Client: Which surface of the target, the Holliday junction branch migration protein RuvA from Bacteroidota, does my nanobody cover?

Target: MFAYIDGKLVFKCAAYVIIEAGGVGYHINISIHTYAKLPETENCKLYVWQHIKEDAHTLYGFADEGERRVFLHLISVSGIGPGTGRMILSSITPDEIQVAIVKGDVPLIQKIKGIGPKTAQRMILELQDKLKKEGIETLSSLPQYNTIKNEALSALVMLGFAKNVAEKALDNVYKRETGDLSVEQLIKFALKSL

Starting nanobody: QVQLQESGGGLVQPGGSLRLSCAASGSISDLNYVGWYRQPPGKQREWVATIFSVGSTLYADSVKGRFAISRDNAKNTVYLQMNDLKPEDTAVYYCNALDGDDESWGQGTQVTVSS

The two are predicted to dock like this:
Amino acid sequence: MFAYIDGKLVFKCAAYVIIEAGGVGYHINISIHTYAKLPETENCKLYVWQHIKEDAHTLYGFADEGERRVFLHLISVSGIGPGTGRMILSSITPDEIQVAIVKGDVPLIQKIKGIGPKTAQRMILELQDKLKKEGIETLSSLPQYNTIKNEALSALVMLGFAKNVAEKALDNVYKRETGDLSVEQLIKFALKSL
Amino acid sequence: QVQLQESGGGLVQPGGSLRLSCAASGSISDLNYVGWYRQPPGKQREWVATIFSVGSTLYADSVKGRFAISRDNAKNTVYLQMNDLKPEDTAVYYCNALDGDDESWGQGTQVTVSS
Repeated sequence: MFAYIDGKLVFKCAAYVIIEAGGVGYHINISIHTYAKLPETENCKLYVWQHIKEDAHTLYGFADEGERRVFLHLISVSGIGPGTGRMILSSITPDEIQVAIVKGDVPLIQKIKGIGPKTAQRMILELQDKLKKEGIETLSSLPQYNTIKNEALSALVMLGFAKNVAEKALDNVYKRETGDLSVEQLIKFALKSL
Repeated sequence: QVQLQESGGGLVQPGGSLRLSCAASGSISDLNYVGWYRQPPGKQREWVATIFSVGSTLYADSVKGRFAISRDNAKNTVYLQMNDLKPEDTAVYYCNALDGDDESWGQGTQVTVSS
């Protein structure tokens, strides 16, 4: 089982790439999200998942382990195969599909070609709790935002504010402030509304 | 297979603007994405921008802040607004779409940025 392929990017298009490693050209199916993150240089490393059938061996490629994890969650849903999983990640970003599932946003999920109301509801039913638990790990691929927010939340709770009140205050700061905020700035701005 | 037709290319001075259009033969809301690629003279085709079926967008680093992709679902048309054009933006611009496993390309429209 391949975990990743690291080699020379000899061909790319939105649907697949060919990476040459050790004299072997690997045909790897990708989403447009992965395509958008491909390097400008010759060298490319993709995380992969290998689908083995009696009559086919197919590689699916991802820009990072987080994207691969989202893909594996999607295809674990009854009625969603690897082709549909790639199609979903070619219609919505990995972060957006996770948020949509956590929020139970059936109308947004239905905008994806091949995904009807029943499949969208099944995705939410089967994945919502898993993704809520893993939301911190997925958001940790955006480390500054989530780590900083969680530290600020902990500090506000230690100062005696209720967790839900502190969390709402922090969310409001992110709505009105632009740019990167430090933990200290986040706490300072949130305290103004508490 | 969806048919794509680009328009709006032409000659423009550096710092100028152009708006490319990509008309689709069917509903663009039924496509996984619609996007733009370009092929500079003597170079490989490169990705420019994509709009997903859900409405979110992605851009190549070389065009972020200068180009904007948008769509009009009622007209089945995707647009690429190109601002602050530079000589290195000179290329044939291609519209591209994914419909399940079916990838479609337009014929291309020439954009030339020179004085």

Consultant: A largely helical patch around target Ile32 and Ser90 to Glu96, flanked by Arg86 and Lys113. Numbering is sequential along each chain. Every structure and binding effect here is computed, not measured.

Client: Binder Tyr33, in CDR1, rests on target Ile32 and Ser90. Would Tyr33 to Val leave binding unaffected?

Consultant: Essentially, the prediction says. Valine keeps Ile32 but loses Ser90, which new contacts elsewhere may offset. The parent, our best design so far, stays.

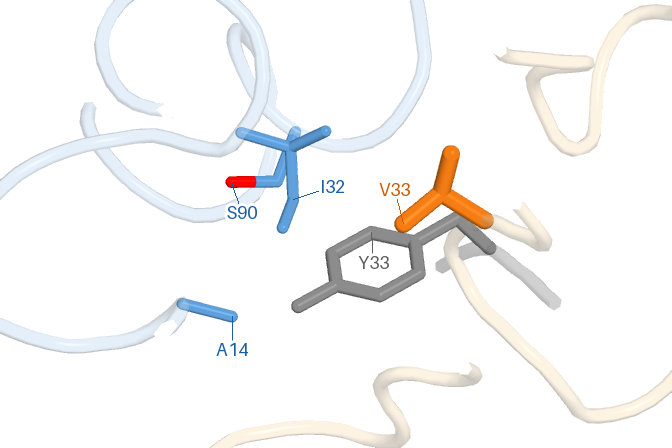
Tyr33 to Val, old side chain gray and new orange, with target Ile32 and Ser90 in blue. Throughout, dashed lines are the polar contacts of just the one model drawn; a bond that most other predictions lack is treated as absent in the text.

Client: CDR2's Ser56 hydrogen-bonds to target Glu96. Characterise Ser56 to Asn.

Consultant: Very unfavourable: predicted binding suffers badly, and no reliable pose emerges. The longer amide may not fit where the small hydroxyl does.

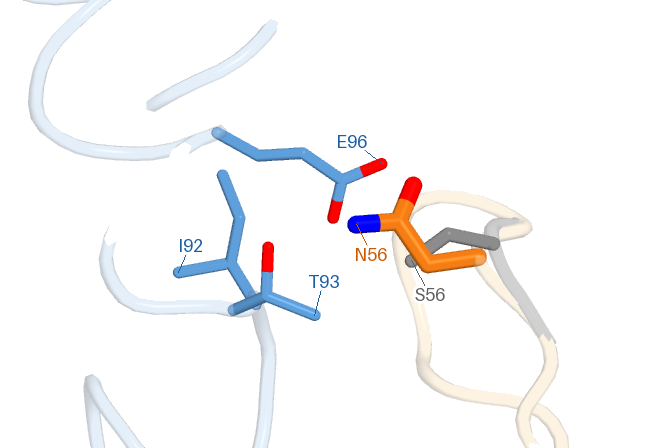
Ser56 to Asn on the parent's pose, near target Glu96.

Client: Binder Asn32 hydrogen-bonds to target Ser91, Phe52 covers Ile32 and Ser90 to Thr93, Leu58 grazes His33 and Ala36, and Gly100 grazes Lys113. Would Asn32 to Phe, Phe52 to Tyr, Leu58 to Phe and Gly100 to Val together tighten the grip?

Consultant: They loosen the modelled grip greatly, leaving no trustworthy pose. All add bulk, so crowding is plausible, but none can be singled out.

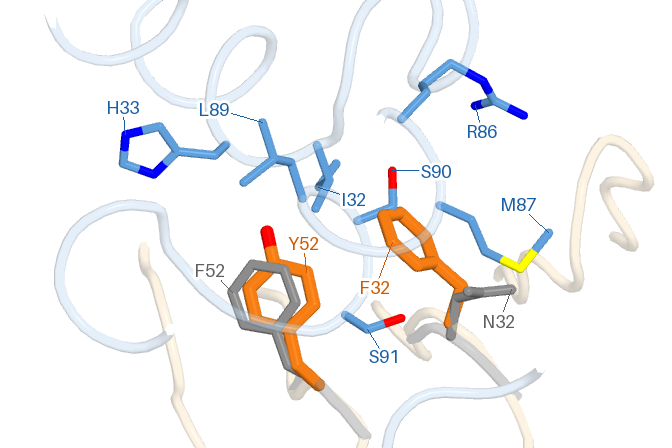
Phe52 to Tyr and Asn32 to Phe on the parent's pose, near target Ile32 and Ser91.

Client: CDR3's Leu98 only brushes target Ser90. Would Leu98 to Met destabilise the complex?

Consultant: No, predicted stability barely changes. The pose shifts and binder Arg71 pairs with target Glu151, but methionine finds no lasting contact, suggesting a peripheral position. The parent stays.

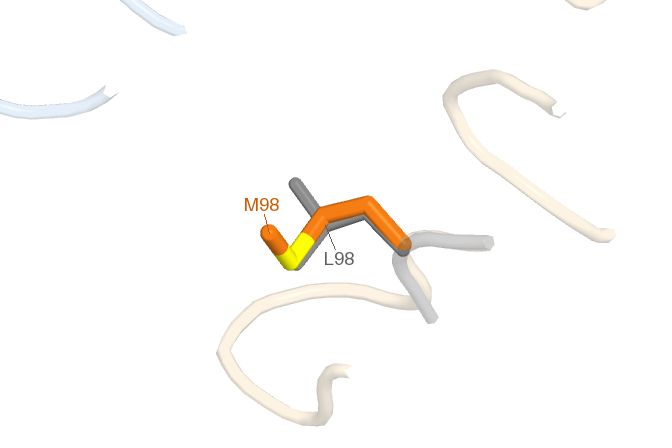
Leu98 to Met, with no target residue close enough to draw.

Client: Would Phe52 to Leu, changing that broad CDR2 contact from target Ile32 to Thr93, raise or lower binding?

Consultant: Raise it, by prediction, making this the parent. Leucine touches just Ser91 and Ile92, while binder Ser53 gains a hydrogen bond to Ser91's backbone and Asn32 meets target Lys113. A smaller side chain may let the loops settle closer.

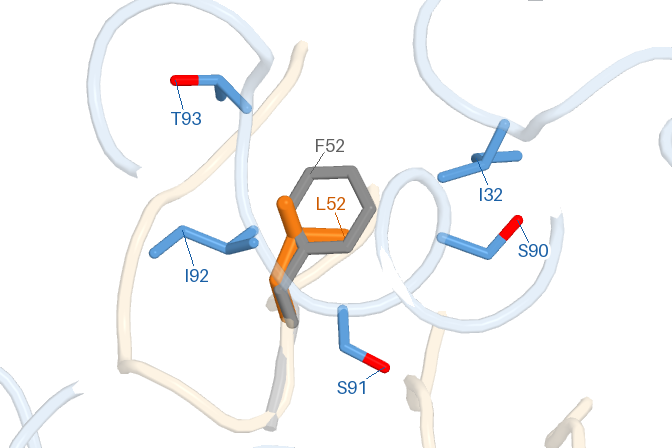
Phe52 to Leu beside target Ser91 and Ile92.

Client: Binder Tyr33 still contacts target Ile32 and Ser90. Is Tyr33 to Val neutral in this parent?

Consultant: No, predicted binding drops. Valine again keeps only Ile32, and the pose shifts. Binder Trp47 loses target Tyr35, but that happens in the earlier step too, so the contacts don't explain the difference.

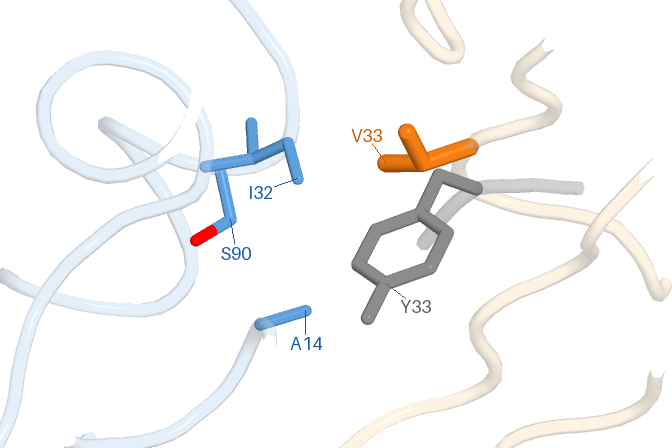
Tyr33 to Val near target Ala14, Ile32 and Ser90.

Client: Binder Asn32 touches target Ser91 and Lys113, Ser53 bonds to the Ser91 and Lys111 backbones, Val54 meets Ile92 and Leu108, and Gly100 skims Met87 and Lys113. How about Asn32 to Phe, Ser53 to Tyr, Val54 to Thr and Gly100 to Tyr?

Consultant: Computed binding suffers heavily. In a different pose, Phe32 and Tyr100 lean on target Met87, Tyr53 bonds to Ser91, and Thr54 loses touch. The new rings may collectively favour a poorer placement.

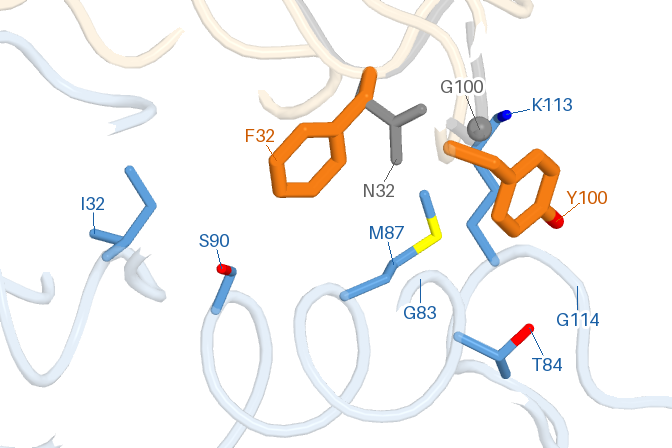
Gly100 to Tyr and Asn32 to Phe around target Thr84, Met87 and Ser90.

Client: CDR2's Thr50 hardly reaches target Ile32. Would Thr50 to Ile tighten or loosen the grip?

Consultant: Tighten it greatly in the model, giving a new parent. Isoleucine sits against Ile32, probably a better hydrophobic match. The shifted pose also pairs binder Arg19 with target Glu184 and Tyr59 with Met158, which may contribute.

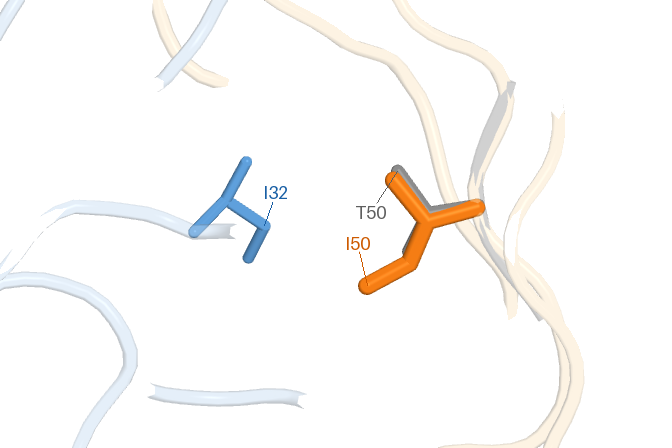
Thr50 to Ile beside target Ile32.

Client: Binder Val34 has no regular partner; Ile50 touches target Ile32, Leu52 touches Ser91 and Ile92, and Val54 touches Ile92 and Leu108. Would Val34 to Met, Ile50 to Thr, Leu52 to Tyr and Val54 to Thr destabilise the complex?

Consultant: Yes, severely, by prediction, with no dependable pose. Abandoning both earlier gains is a plausible cause, though nothing is isolated.

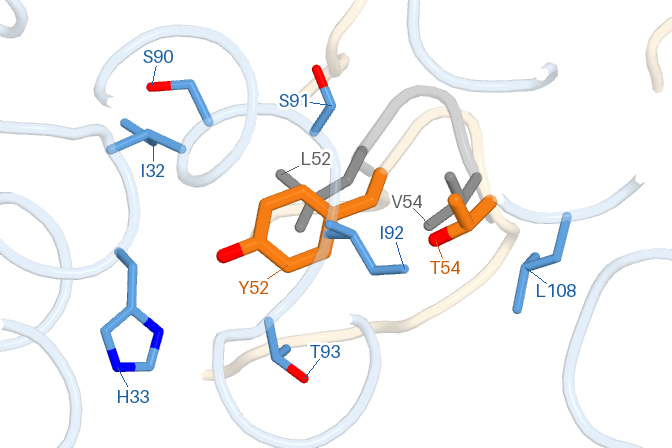
Val54 to Thr and Leu52 to Tyr near target Ser91, Ile92 and Leu108.

Client: Binder Tyr33 and Ile50 share target Ile32, Ser53 now just skirts Ser91, Lys111 and Ile112, and Val54 meets Ile92 and Leu108. Would Tyr33 to Val, Ile50 to Tyr, Ser53 to Tyr and Val54 to Thr raise or lower binding?

Consultant: Predicted binding rises, and all four enter the parent. Val33 keeps Ile32, Tyr50 spans Ile32 and Tyr35, and Thr54 hydrogen-bonds to Glu96. Tyr53 nestles among Ser91, Ile92, Leu108, Lys111 and Ile112, bonding to Leu108's backbone. As the pose shifts, binder Asn32 gains backbone partners in target Lys111 and Lys113, and Arg19's salt bridge goes. Three of these replacements also appear in poorer designs, so context seems to matter.

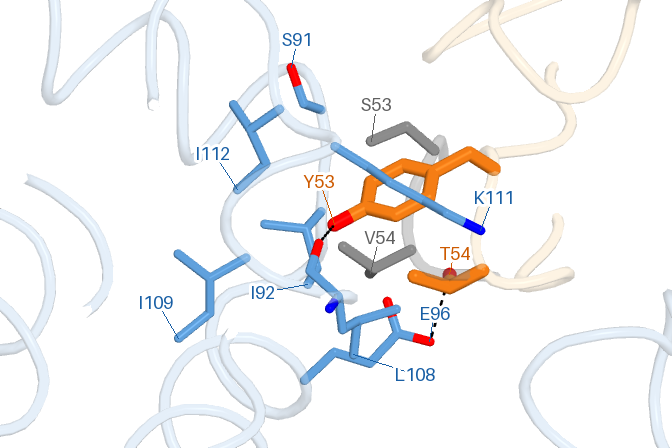
Val54 to Thr and Ser53 to Tyr among target Ile92, Glu96 and Leu108.

Client: Binder Asn32 has those bonds plus target Ser91, Tyr59 grazes Ala36, and Asp99 and Asp102 salt-bridge Lys113. Would Asn32 to Ser, Tyr59 to His, Asp99 to Gly and Asp102 to Asn leave binding unaffected?

Consultant: No, modelled binding falls. Ser32 merely touches Ser91, both Lys113 bridges vanish, and binder Asp101 loses target Arg86. Dismantling this polar network probably costs, though the blame cannot be divided.

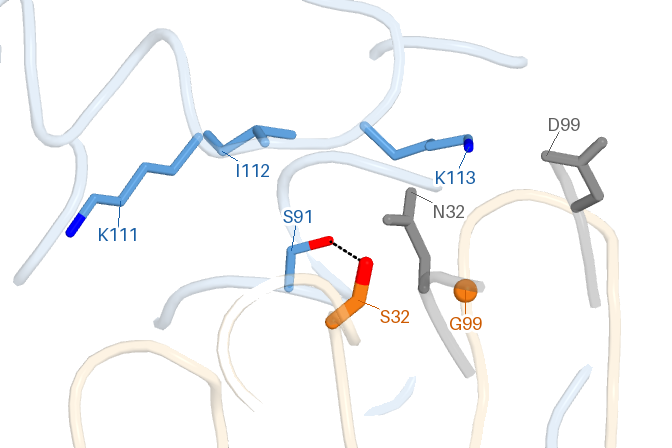
Asn32 to Ser and Asp99 to Gly near target Ser91 and Lys113.

Client: Binder Tyr53 fills the niche around target Ile92, Leu108 and Ile112. Characterise Tyr53 to Arg.

Consultant: Unfavourable for predicted binding. Arginine bonds to Lys111's backbone and lies against Lys113, but leaves the hydrophobic residues, and binder Asn32 loses its bonds to those lysines. A cation probably suits this lysine-edged niche poorly.

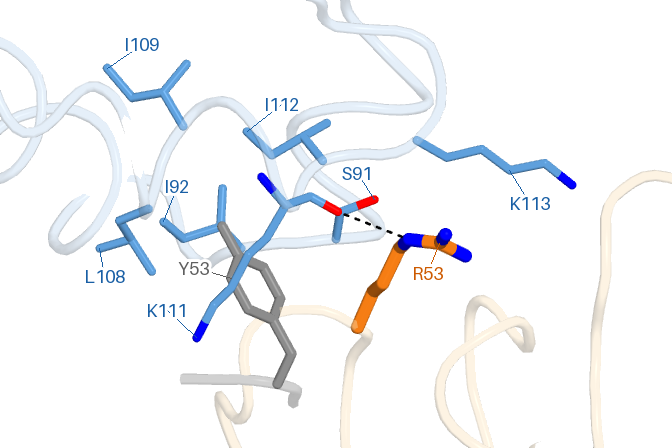
Tyr53 to Arg among target Leu108, Lys111 and Lys113.

Client: Binder Tyr59 scarcely meets target Ala36. Would Tyr59 to Phe tighten or loosen the grip?

Consultant: Neither, the model suggests. Phenylalanine has no stable contact, and the hydroxyl seems dispensable. The parent stays.

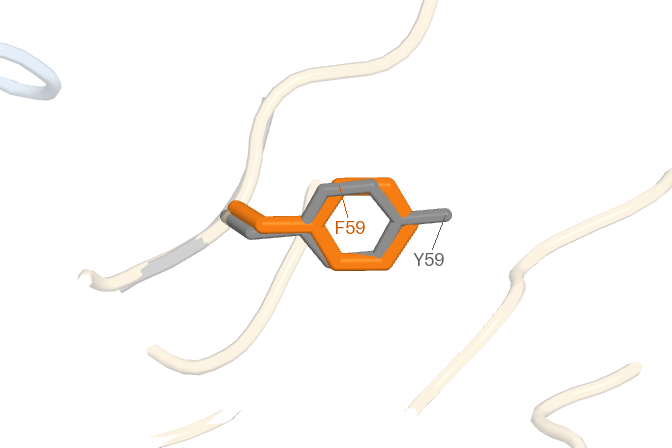
Tyr59 to Phe, with no target residue within drawing range.

Client: CDR3's Asp101 salt-bridges target Arg86. Would Asp101 to Met destabilise the complex?

Consultant: No, computed stability is about level, so the parent stays. Methionine only brushes Arg86, while binder Leu98 gains target Ile32. The bridge may be worth little, or its loss compensated.

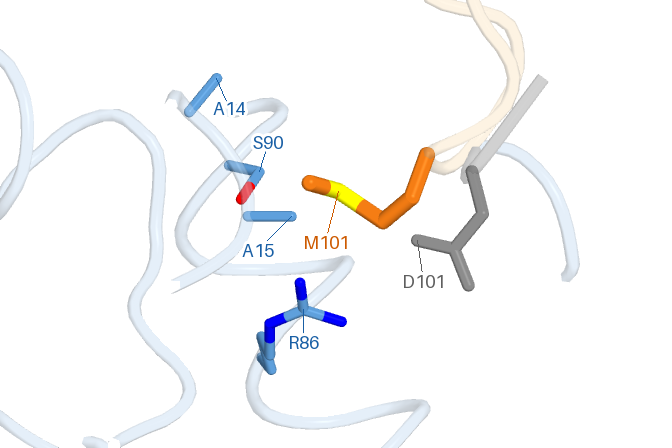
Asp101 to Met near target Arg86.

Client: Binder Tyr50 spans target Ile32 and Tyr35. Would Tyr50 to Thr raise or lower binding?

Consultant: Lower it, by prediction. Threonine keeps Ile32 but loses Tyr35. As with the earlier isoleucine, a larger, more hydrophobic side chain seems preferable here.

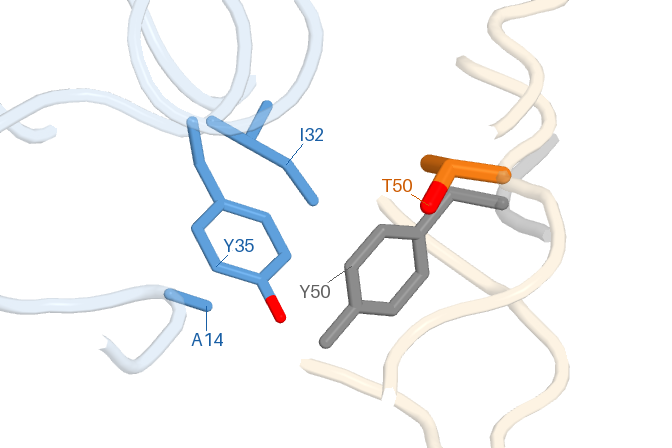
Tyr50 to Thr beside target Ile32 and Tyr35.

Client: Binder Gly55 has no steady partner, Leu58 rests on target Ile32 and Ala36, Asp99 pairs with Lys113, and Asp101 with Arg86. Would Gly55 to Asn, Leu58 to Trp, Asp99 to Tyr and Asp101 to Ser leave binding unaffected?

Consultant: No, predicted binding declines. Trp58 spreads over target His33, Ala36, Lys37 and Thr93, but both aspartate bridges go, as does binder Asn32's bond to Ser91. Those losses may outweigh the added packing.

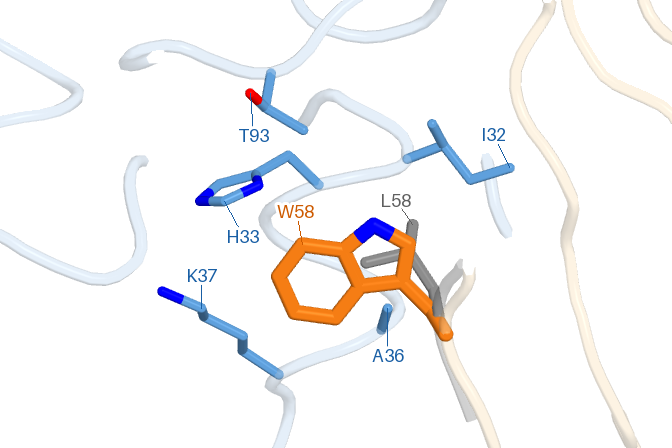
Leu58 to Trp among target His33, Ala36, Lys37 and Thr93.

Client: Which design is best overall?

Consultant: The parent carrying Val33, Tyr50, Leu52, Tyr53 and Thr54, predicted to bind far better than the start, with a confidently modelled interface.

Its sequence: QVQLQESGGGLVQPGGSLRLSCAASGSISDLNVVGWYRQPPGKQREWVAYILYTGSTLYADSVKGRFAISRDNAKNTVYLQMNDLKPEDTAVYYCNALDGDDESWGQGTQVTVSS

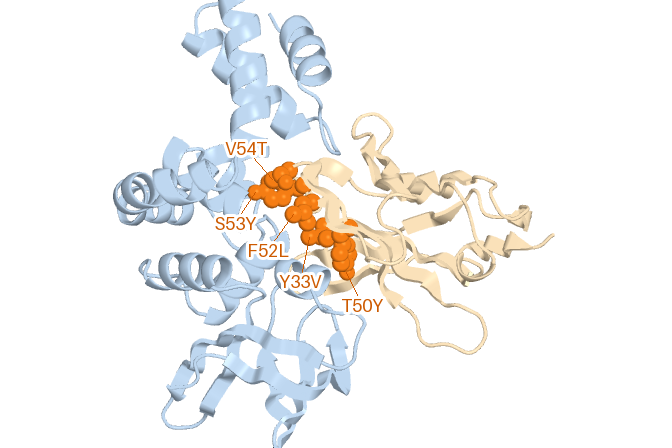
The whole final complex, target pale blue and binder pale orange, with changed side chains as orange spheres.

Client: So what does this target want?

Consultant: The predictions favour hydrophobic cover over target Ile32, Tyr35 and Ala36, from binder Trp47, Leu58 and a substantial side chain at 50. They prefer leucine to phenylalanine at binder 52, against target Ile92, and tyrosine to arginine at 53, beside target Leu108 and Ile112. Small hydroxyls at binder 54 and 56 serve target Glu96, while binder Asn32, Asp99 and Asp102 engage Lys113, although only Ser56 among these is tested alone. Binder 59, 98 and 101 tolerate the single replacements tried. The predictions argue against asparagine at 56, threonine at 50, several bulky additions that disturb the pose, and stripping away Lys113's polar partners.